Student: What is the target?

Tutor: It is the transcriptional regulatory protein DegU from Bifidobacterium bohemicum, or possibly just one domain of it.

Student: The binder is a nanobody of 113 residues, numbered sequentially rather than by an antibody scheme.

Target sequence: MRTPQLIAAIHSVAQGDAILTPRVTRQVIERGVPRALPAAQREHIRALFSTLSPREADIARLIADGLSNAEIADRLVIQQASVRRNVSRILAKLGLRDRVQIAVEWYRSGM

Starting nanobody: QVQLQESGGGLVQPGGSLRLSCAASGTLSSIKLMGWYRQAPGKERELVASILSNGSPLYAESVEGRFTISRDNVKNTLYLQMNSLKPEDTAMYYCRDIASGSWGQGTQVTVSS

Predicted starting complex, target first:
């Protein structure tokens, strides 16, 4: 089942019981971002994303594309530990709680 | 180039309030995006709140509902009103012109009983 199972998966990830897969991440974005934000709000979020280093921006984009840490590490030819460190820095720079929010904010800003 | 000077930090008890100010040397209205960041010992410097030139704010989840960012383009001053302060809000607070990347010197906020 699509929606109830998706909600359960989000709940599990939020409580630390599971890790959000790339496929589930994409489904969350498609169903959880109902409308384009007003232009000023989009500009605000895009300006915040511009504070990321080039590496951090690449990782944020790949998270928004639904890639796992392992896939990101392989794509960028870096260690998974480095990916995790960069995600932590992205979260701090953007004031976000978890990697799902990175994908949501990326999508809401129309990047 | 913009120079930034923070003030208003200090020692406060839990549940208390402080108002931080950031004086800008240039015309604040020409600065697209301003923000407040904080850094506790041993942690990354993290965004607390940001505000566009048109006054539109955005807040970190950890401070939503407790902190209010504002800007006064006539006085060239950025503000952070911090209410219901908690020990975990203890940090050095920095004003930033996010567009240019310029930082202020920081002002210490300590929340302790």
């Amino acid at each position: 089942m699509r929606t109830p199972q998706l909600i359960a998966a989000i709940h599990s990830v939020a409580q630390g019981d599971a890790i959000l897969t790339p496929r589930v991440t994409r489904q969350v974005i498609e169903r959880g971002v109902p409308r384009a934000l007003p232009a000023a709000q989009r500009e605000h979020i895009r300006a915040l994303f511009s504070t990321l280093s080039p590496r951090e921006a690449d990782i944020a984009r790949l998270i928004a594309d639904g890639l796992s840490n392992a896939e990101i590490a392989d794509r960028l030819v870096i260690q998974q530990a480095s990916v995790r460190r960069n995600v932590s820095r992205i979260l701090a720079k953007l004031g976000l709680r978890d990697r799902v929010q990175i994908a949501v904010e990326w999508y809401r800003s129309g990047m | 180039q913009v120079q930034l000077q923070e003030s208003g930090g200090g020692l406060v008890q839990p549940g208390g309030s402080l108002r931080l100010s950031c004086a800008a040397s240039g015309t604040l209205s020409s600065i697209k995006l301003m923000g407040w960041y904080r850094q506790a010992p041993g942690k990354e410097r993290e965004l607390v709140a940001s505000i566009l030139s048109n006054g539109s704010p955005l807040y970190a989840e950890s401070v939503e509902g407790r902190f209010t960012i504002s800007r006064d383009n006539v006085k060239n001053t950025l503000y952070l009103q911090m209410n219901s302060l908690k020990p975990e809000d203890t940090a050095m607070y920095y004003c930033r012109d996010i567009a240019s990347g310029s930082w202020g010197q920081g002002t210490q906020v300590t929340v302790s009983s």

Where is the site?

Tutor: It covers the target's helical residues A40, Q41, E43, H44, A47, L48, T51, R89, A92, K93, L94 and E105, and its loop residues G95, L96 and R97. All structures and binding effects here are computed, not measured.

Student: What does the nanobody mutation P57->A do in CDR2?

Tutor: The starting design has no reliable placement, so P57 has no known contacts. The variant ranks higher and becomes the best design so far. A57 only grazes target H44, so the gain may come from freeing the backbone of proline's ring.

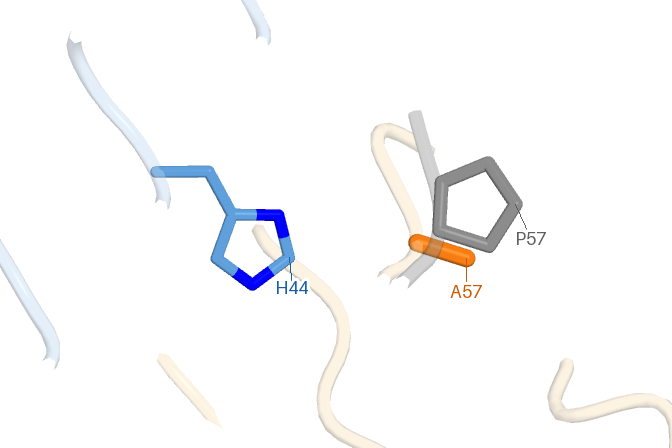
P57->A beside target H44, with the old side chain gray, the new one orange and target residues blue. In every panel, a dashed line is a polar contact in that particular model; the text counts only contacts that most of the models share.

Student: And L58->F, next door?

Tutor: L58 rests against target H44. The ranking hardly moves, and leucine stays. Phenylalanine reaches both H44 and L48 on the target, and nanobody K32 gains a salt bridge to target E43, but these extra contacts bring no predicted benefit.

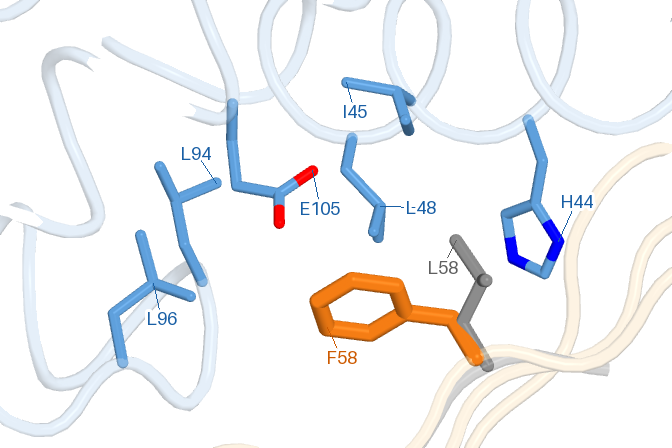
L58->F with target H44, I45, L48, L94, L96 and E105.

Student: What about S56->R in CDR2?

Tutor: S56 hydrogen-bonds to target H44, including through its backbone. The variant is predicted to bind far worse, and the model cannot settle on a placement. A long, charged side chain probably does not fit where serine sits so close to the histidine.

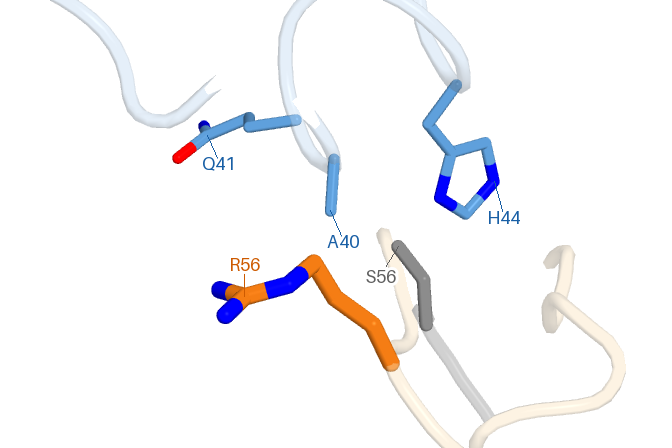
S56->R with target A40, Q41 and H44.

Student: How does L33->I fare in CDR1?

Tutor: L33 lies against target A47. The modelled interaction gets stronger, and the mutation is kept. I33 lightly brushes target H44, A47 and L48. Isoleucine is similarly hydrophobic but branches nearer the backbone, a shape that may suit this stretch of helix better.

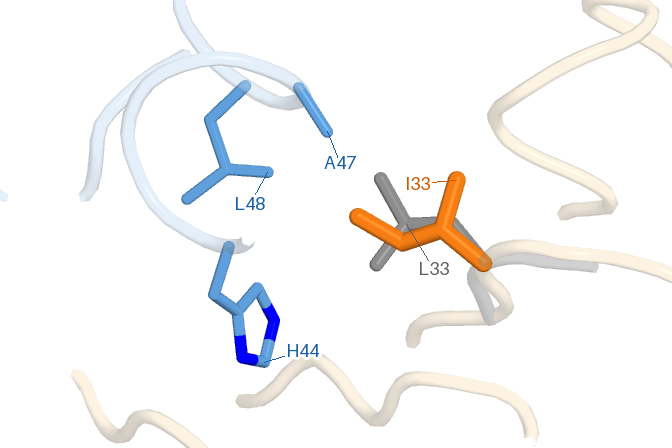
L33->I with target H44, A47 and L48.

Student: And the reverse swap in CDR2, I51->L?

Tutor: I51 makes only slight contact with target H44. This variant ranks far lower and has no dependable placement. So marginal a contact does not explain so large a drop.

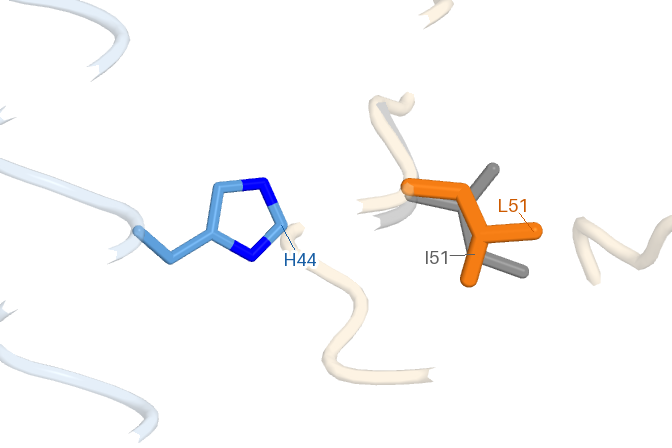
I51->L beside target H44.

Student: What if that position shrinks, with I51->A?

Tutor: Starting again from isoleucine's light touch on target H44, predicted binding is about the same, and I51 stays. Alanine grazes the histidine too. Isoleucine's bulk seems dispensable, so leucine's trouble may lie in how its shape fits within the nanobody.

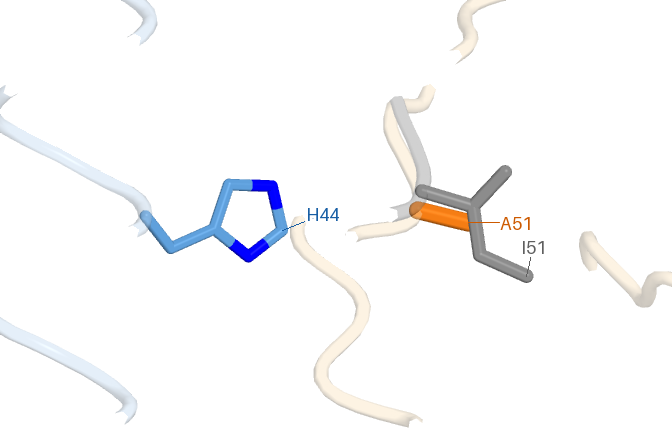
I51->A beside target H44.

Student: What does I98->T do in CDR3?

Tutor: I98 skims target L48 and T51. The mutation is expected to hurt. Threonine sits more firmly against T51 but no longer reaches L48, which suggests that the larger, nonpolar side chain covers this patch better.

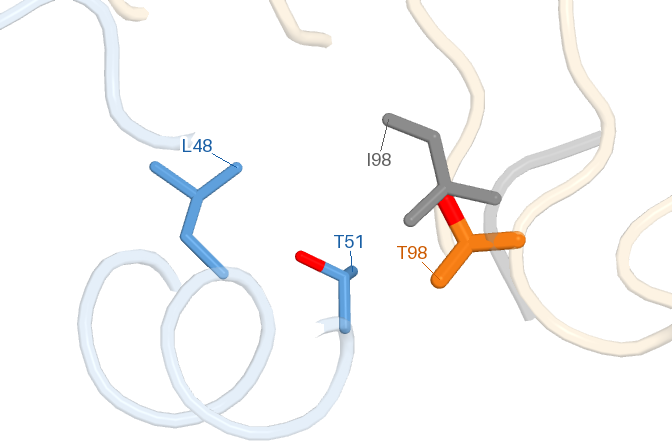
I98->T with target L48 and T51.

Student: Back in CDR2, what about L52->A?

Tutor: L52 presses against target H44. By the model, the variant is more likely to bind, and it becomes the best design so far. Alanine makes only faint contact with the histidine. Removing bulk may let the surrounding loop settle around it more comfortably.

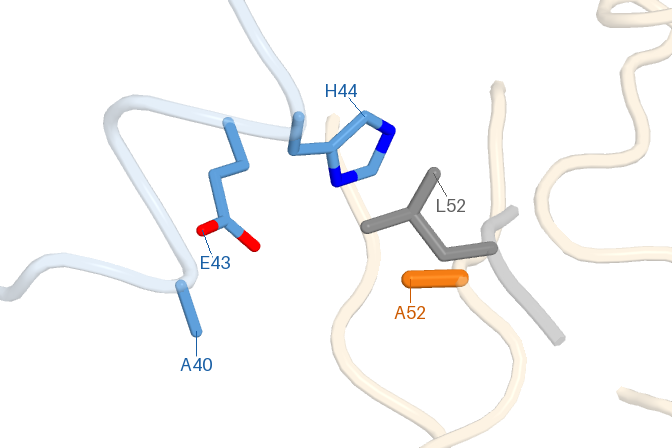
L52->A with target A40, E43 and H44.

Student: How does I51->R + L58->F compare?

Tutor: I51 grazes target H44, and L58 leans on it. The pair is predicted to bind better, and both are carried forward. R51 still hardly meets H44, while F58 lies against target L48. Nanobody S56 gains a hydrogen bond and close contact with H44, and nanobody I98 settles against target T51, so the whole interface may be better seated. Neither mutation can take the credit: L58->F alone made little difference in an earlier design, and arginine is untested alone.

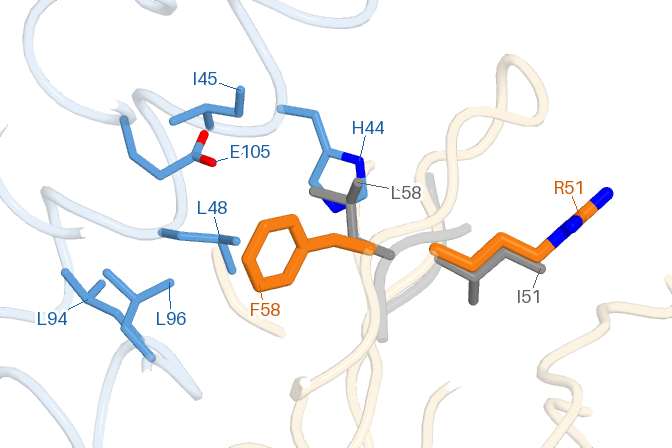
I51->R + L58->F with target H44, I45, L48, L94, L96 and E105.

Student: What happens with S56->L?

Tutor: S56 now nestles against target H44 and hydrogen-bonds to it. The modelled interaction gets much weaker. Leucine contacts target A40 and Q41 instead, and nanobody I98 loses its packing with target T51. Leucine has no hydroxyl to make the bond, and its bulk may shift the binder.

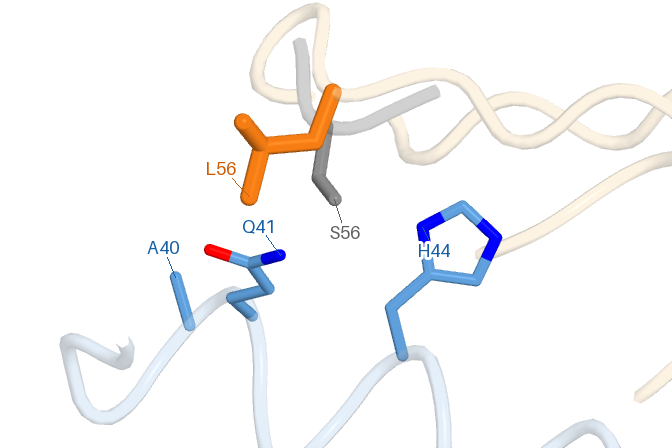
S56->L with target A40, Q41 and H44.

Student: And S50->L + N54->D, both in CDR2?

Tutor: S50 hydrogen-bonds to target H44, and N54 just reaches target A40. The variant is far less likely to bind, by the model, and its placement is uncertain. Leucine removes a hydroxyl and adds bulk, while aspartate may bring negative charge near target E43. Either could be responsible.

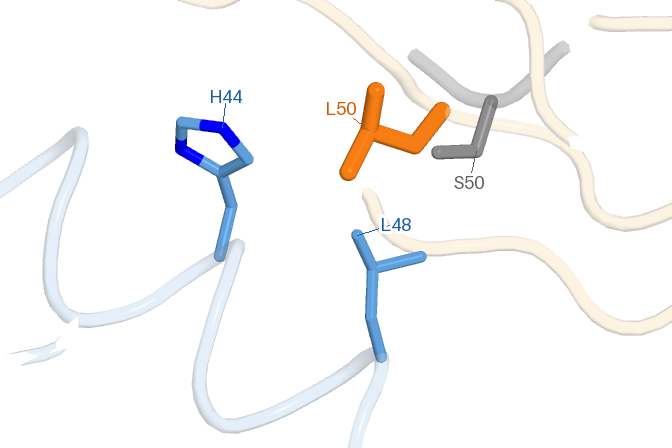
S50->L, one of the two mutations, with target H44 and L48.

Student: What about S50->T by itself?

Tutor: It replaces the same serine, with its hydrogen bond to target H44, and ranks far lower. Threonine keeps that bond and contacts target L48, but nanobody L47 loses its own contact with L48. One extra methyl group seems enough to crowd this spot.

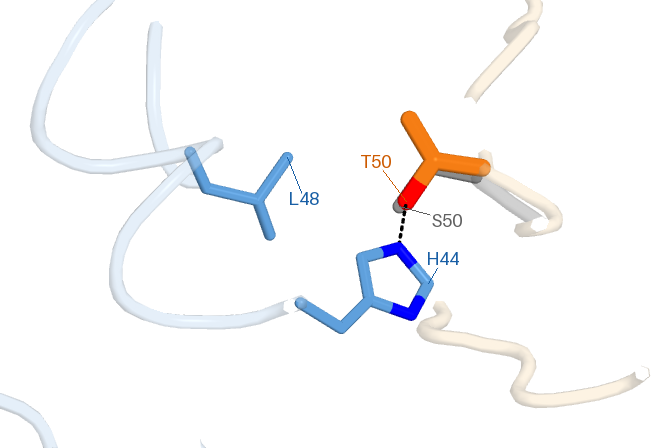
S50->T with target H44 and L48.

Student: How does S56->N do?

Tutor: The serine, again, touches and hydrogen-bonds to target H44. Predicted binding is far worse. Asparagine still bonds to H44, but rests against target Q41, and the packing between nanobody I98 and target T51 is lost. Together with arginine and leucine, this suggests that small size matters here, and a hydrogen bond alone is not enough.

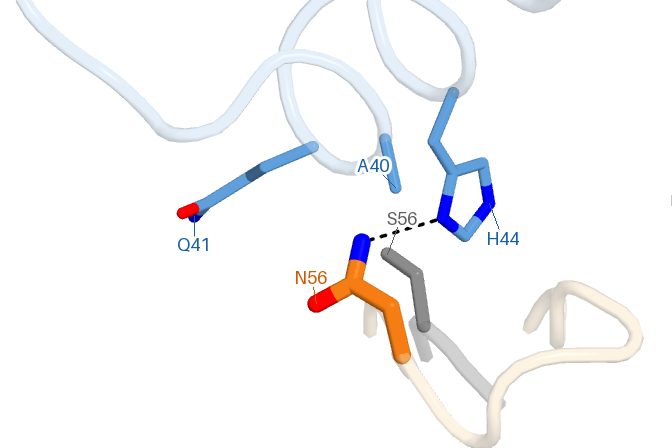
S56->N with target A40, Q41 and H44.

Student: What about I33->Q in CDR1?

Tutor: In the best design so far, I33 sits against target H44. Glutamine is expected to hurt badly, and no reliable placement emerges. A flexible, polar side chain is probably a poor substitute for a compact hydrophobic one here.

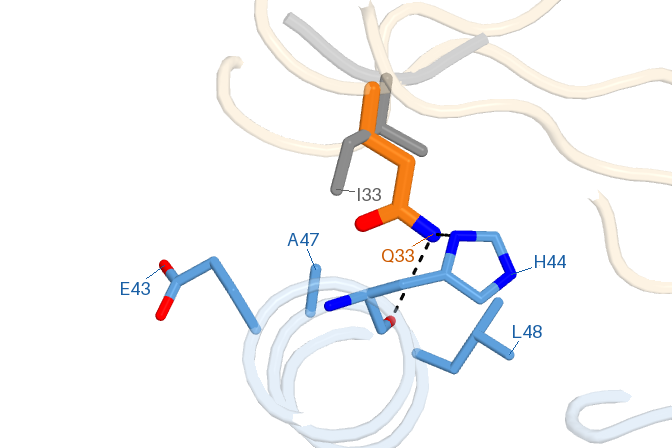
I33->Q with target E43, H44, A47 and L48.

Student: And I33->G + F58->W?

Tutor: I33 contacts target H44, and F58 contacts target L48. The pair ranks much lower, with no trustworthy placement. Glycine may leave a gap and tryptophan may be too large, but their effects cannot be separated.

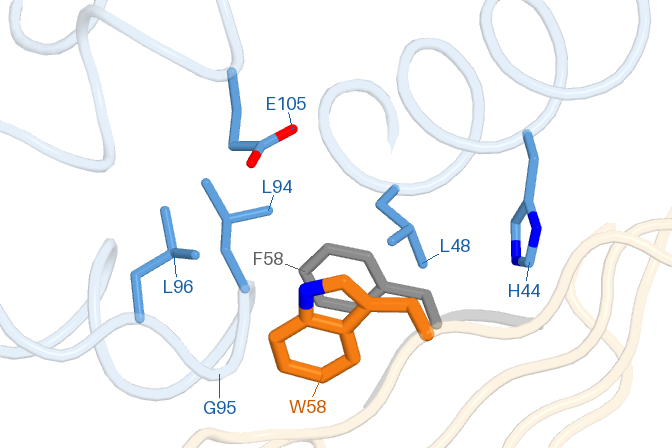
F58->W, with the variant laid onto the earlier design's pose, beside target H44, L48, L94, G95, L96 and E105.

Student: What about I33->L + F58->A?

Tutor: These replace the same contacts with target H44 and L48, and the modelled interaction becomes far weaker. L33 lies against target A47, and A58 only skims target H44 and I45. Nanobody N54 gains contact with target A40 and hydrogen bonds to its backbone and to target E43, but nanobody I98 loses its packing with target T51. The new polar contacts apparently cannot replace the hydrophobic ones. Leucine ranked below isoleucine at 33 earlier, so alanine may not be solely responsible.

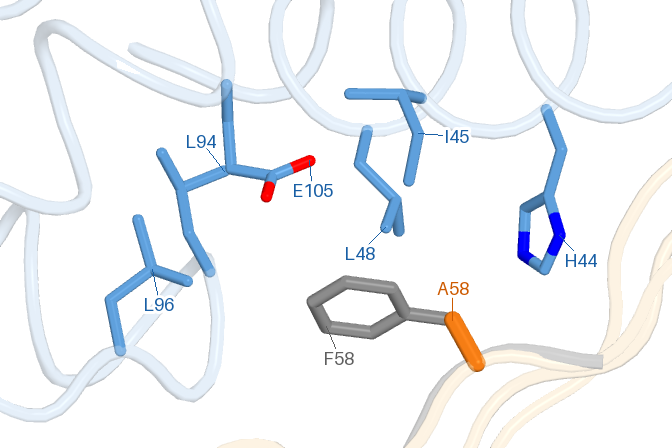
F58->A, one of the two mutations, with target H44, I45, L48, L94, L96 and E105.

Student: And R51->G + S56->D?

Tutor: R51 grazes target H44, while S56 lies against it and hydrogen-bonds to it. The variant is predicted to bind far worse. G51 still brushes H44, and D56 has only slight contact with target Q41 and H44, without the bond. That fits the other replacements of S56, though glycine may also loosen the loop.

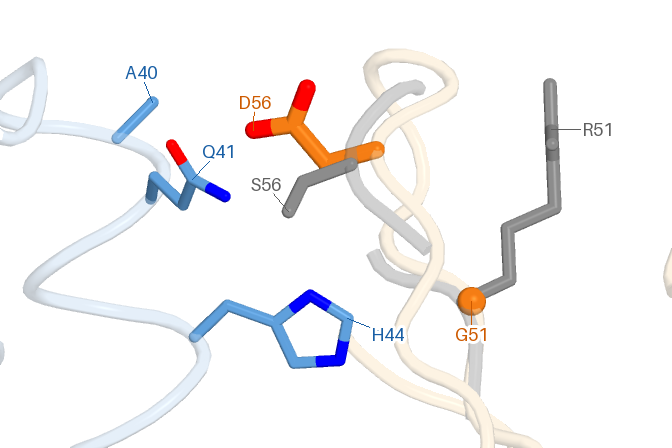
R51->G + S56->D with target A40, Q41 and H44.

Student: Which design is best overall?

Tutor: The one carrying L33->I + I51->R + L52->A + P57->A + L58->F. It ranks far higher than the start, and its predicted interface is moderately confident.

Final nanobody: QVQLQESGGGLVQPGGSLRLSCAASGTLSSIKIMGWYRQAPGKERELVASRASNGSAFYAESVEGRFTISRDNVKNTLYLQMNSLKPEDTAMYYCRDIASGSWGQGTQVTVSS

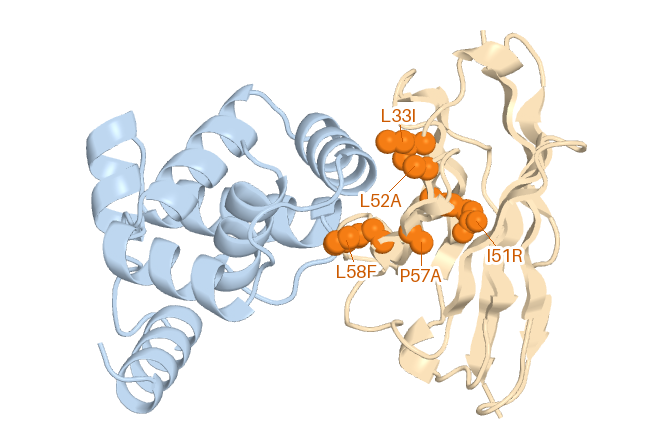
The final complex, with the target pale blue, the nanobody pale orange and side chains that differ from the start as orange spheres.

Student: So what does this target want from a binder?

Tutor: The predictions favor a close fit around target H44. On the nanobody, that means small serines at 50 and 56 to hydrogen-bond to it, with alanine at 52 and isoleucine at 33 alongside. Alanine is preferred to proline at 57.

Hydrophobic side chains cover the neighboring surface: nanobody F58 and L47 meet target L48, and nanobody I98 meets target A47 and T51, where nanobody R96 also touches T51.

The framework supplies the rest, although no variant tests it. Nanobody E44 and E61 form salt bridges with target R89 and R97, respectively. Nanobody L47 contacts target L94 and shares a backbone hydrogen bond with target A92, while nanobody E46 and A60 touch target A92 and G95.

The predictions argue against enlarging either serine, even when a hydrogen bond survives, against the polar replacements tried at 33 and 98, and against leucine at 51. Around target H44, they favor the right size and shape over extra contacts.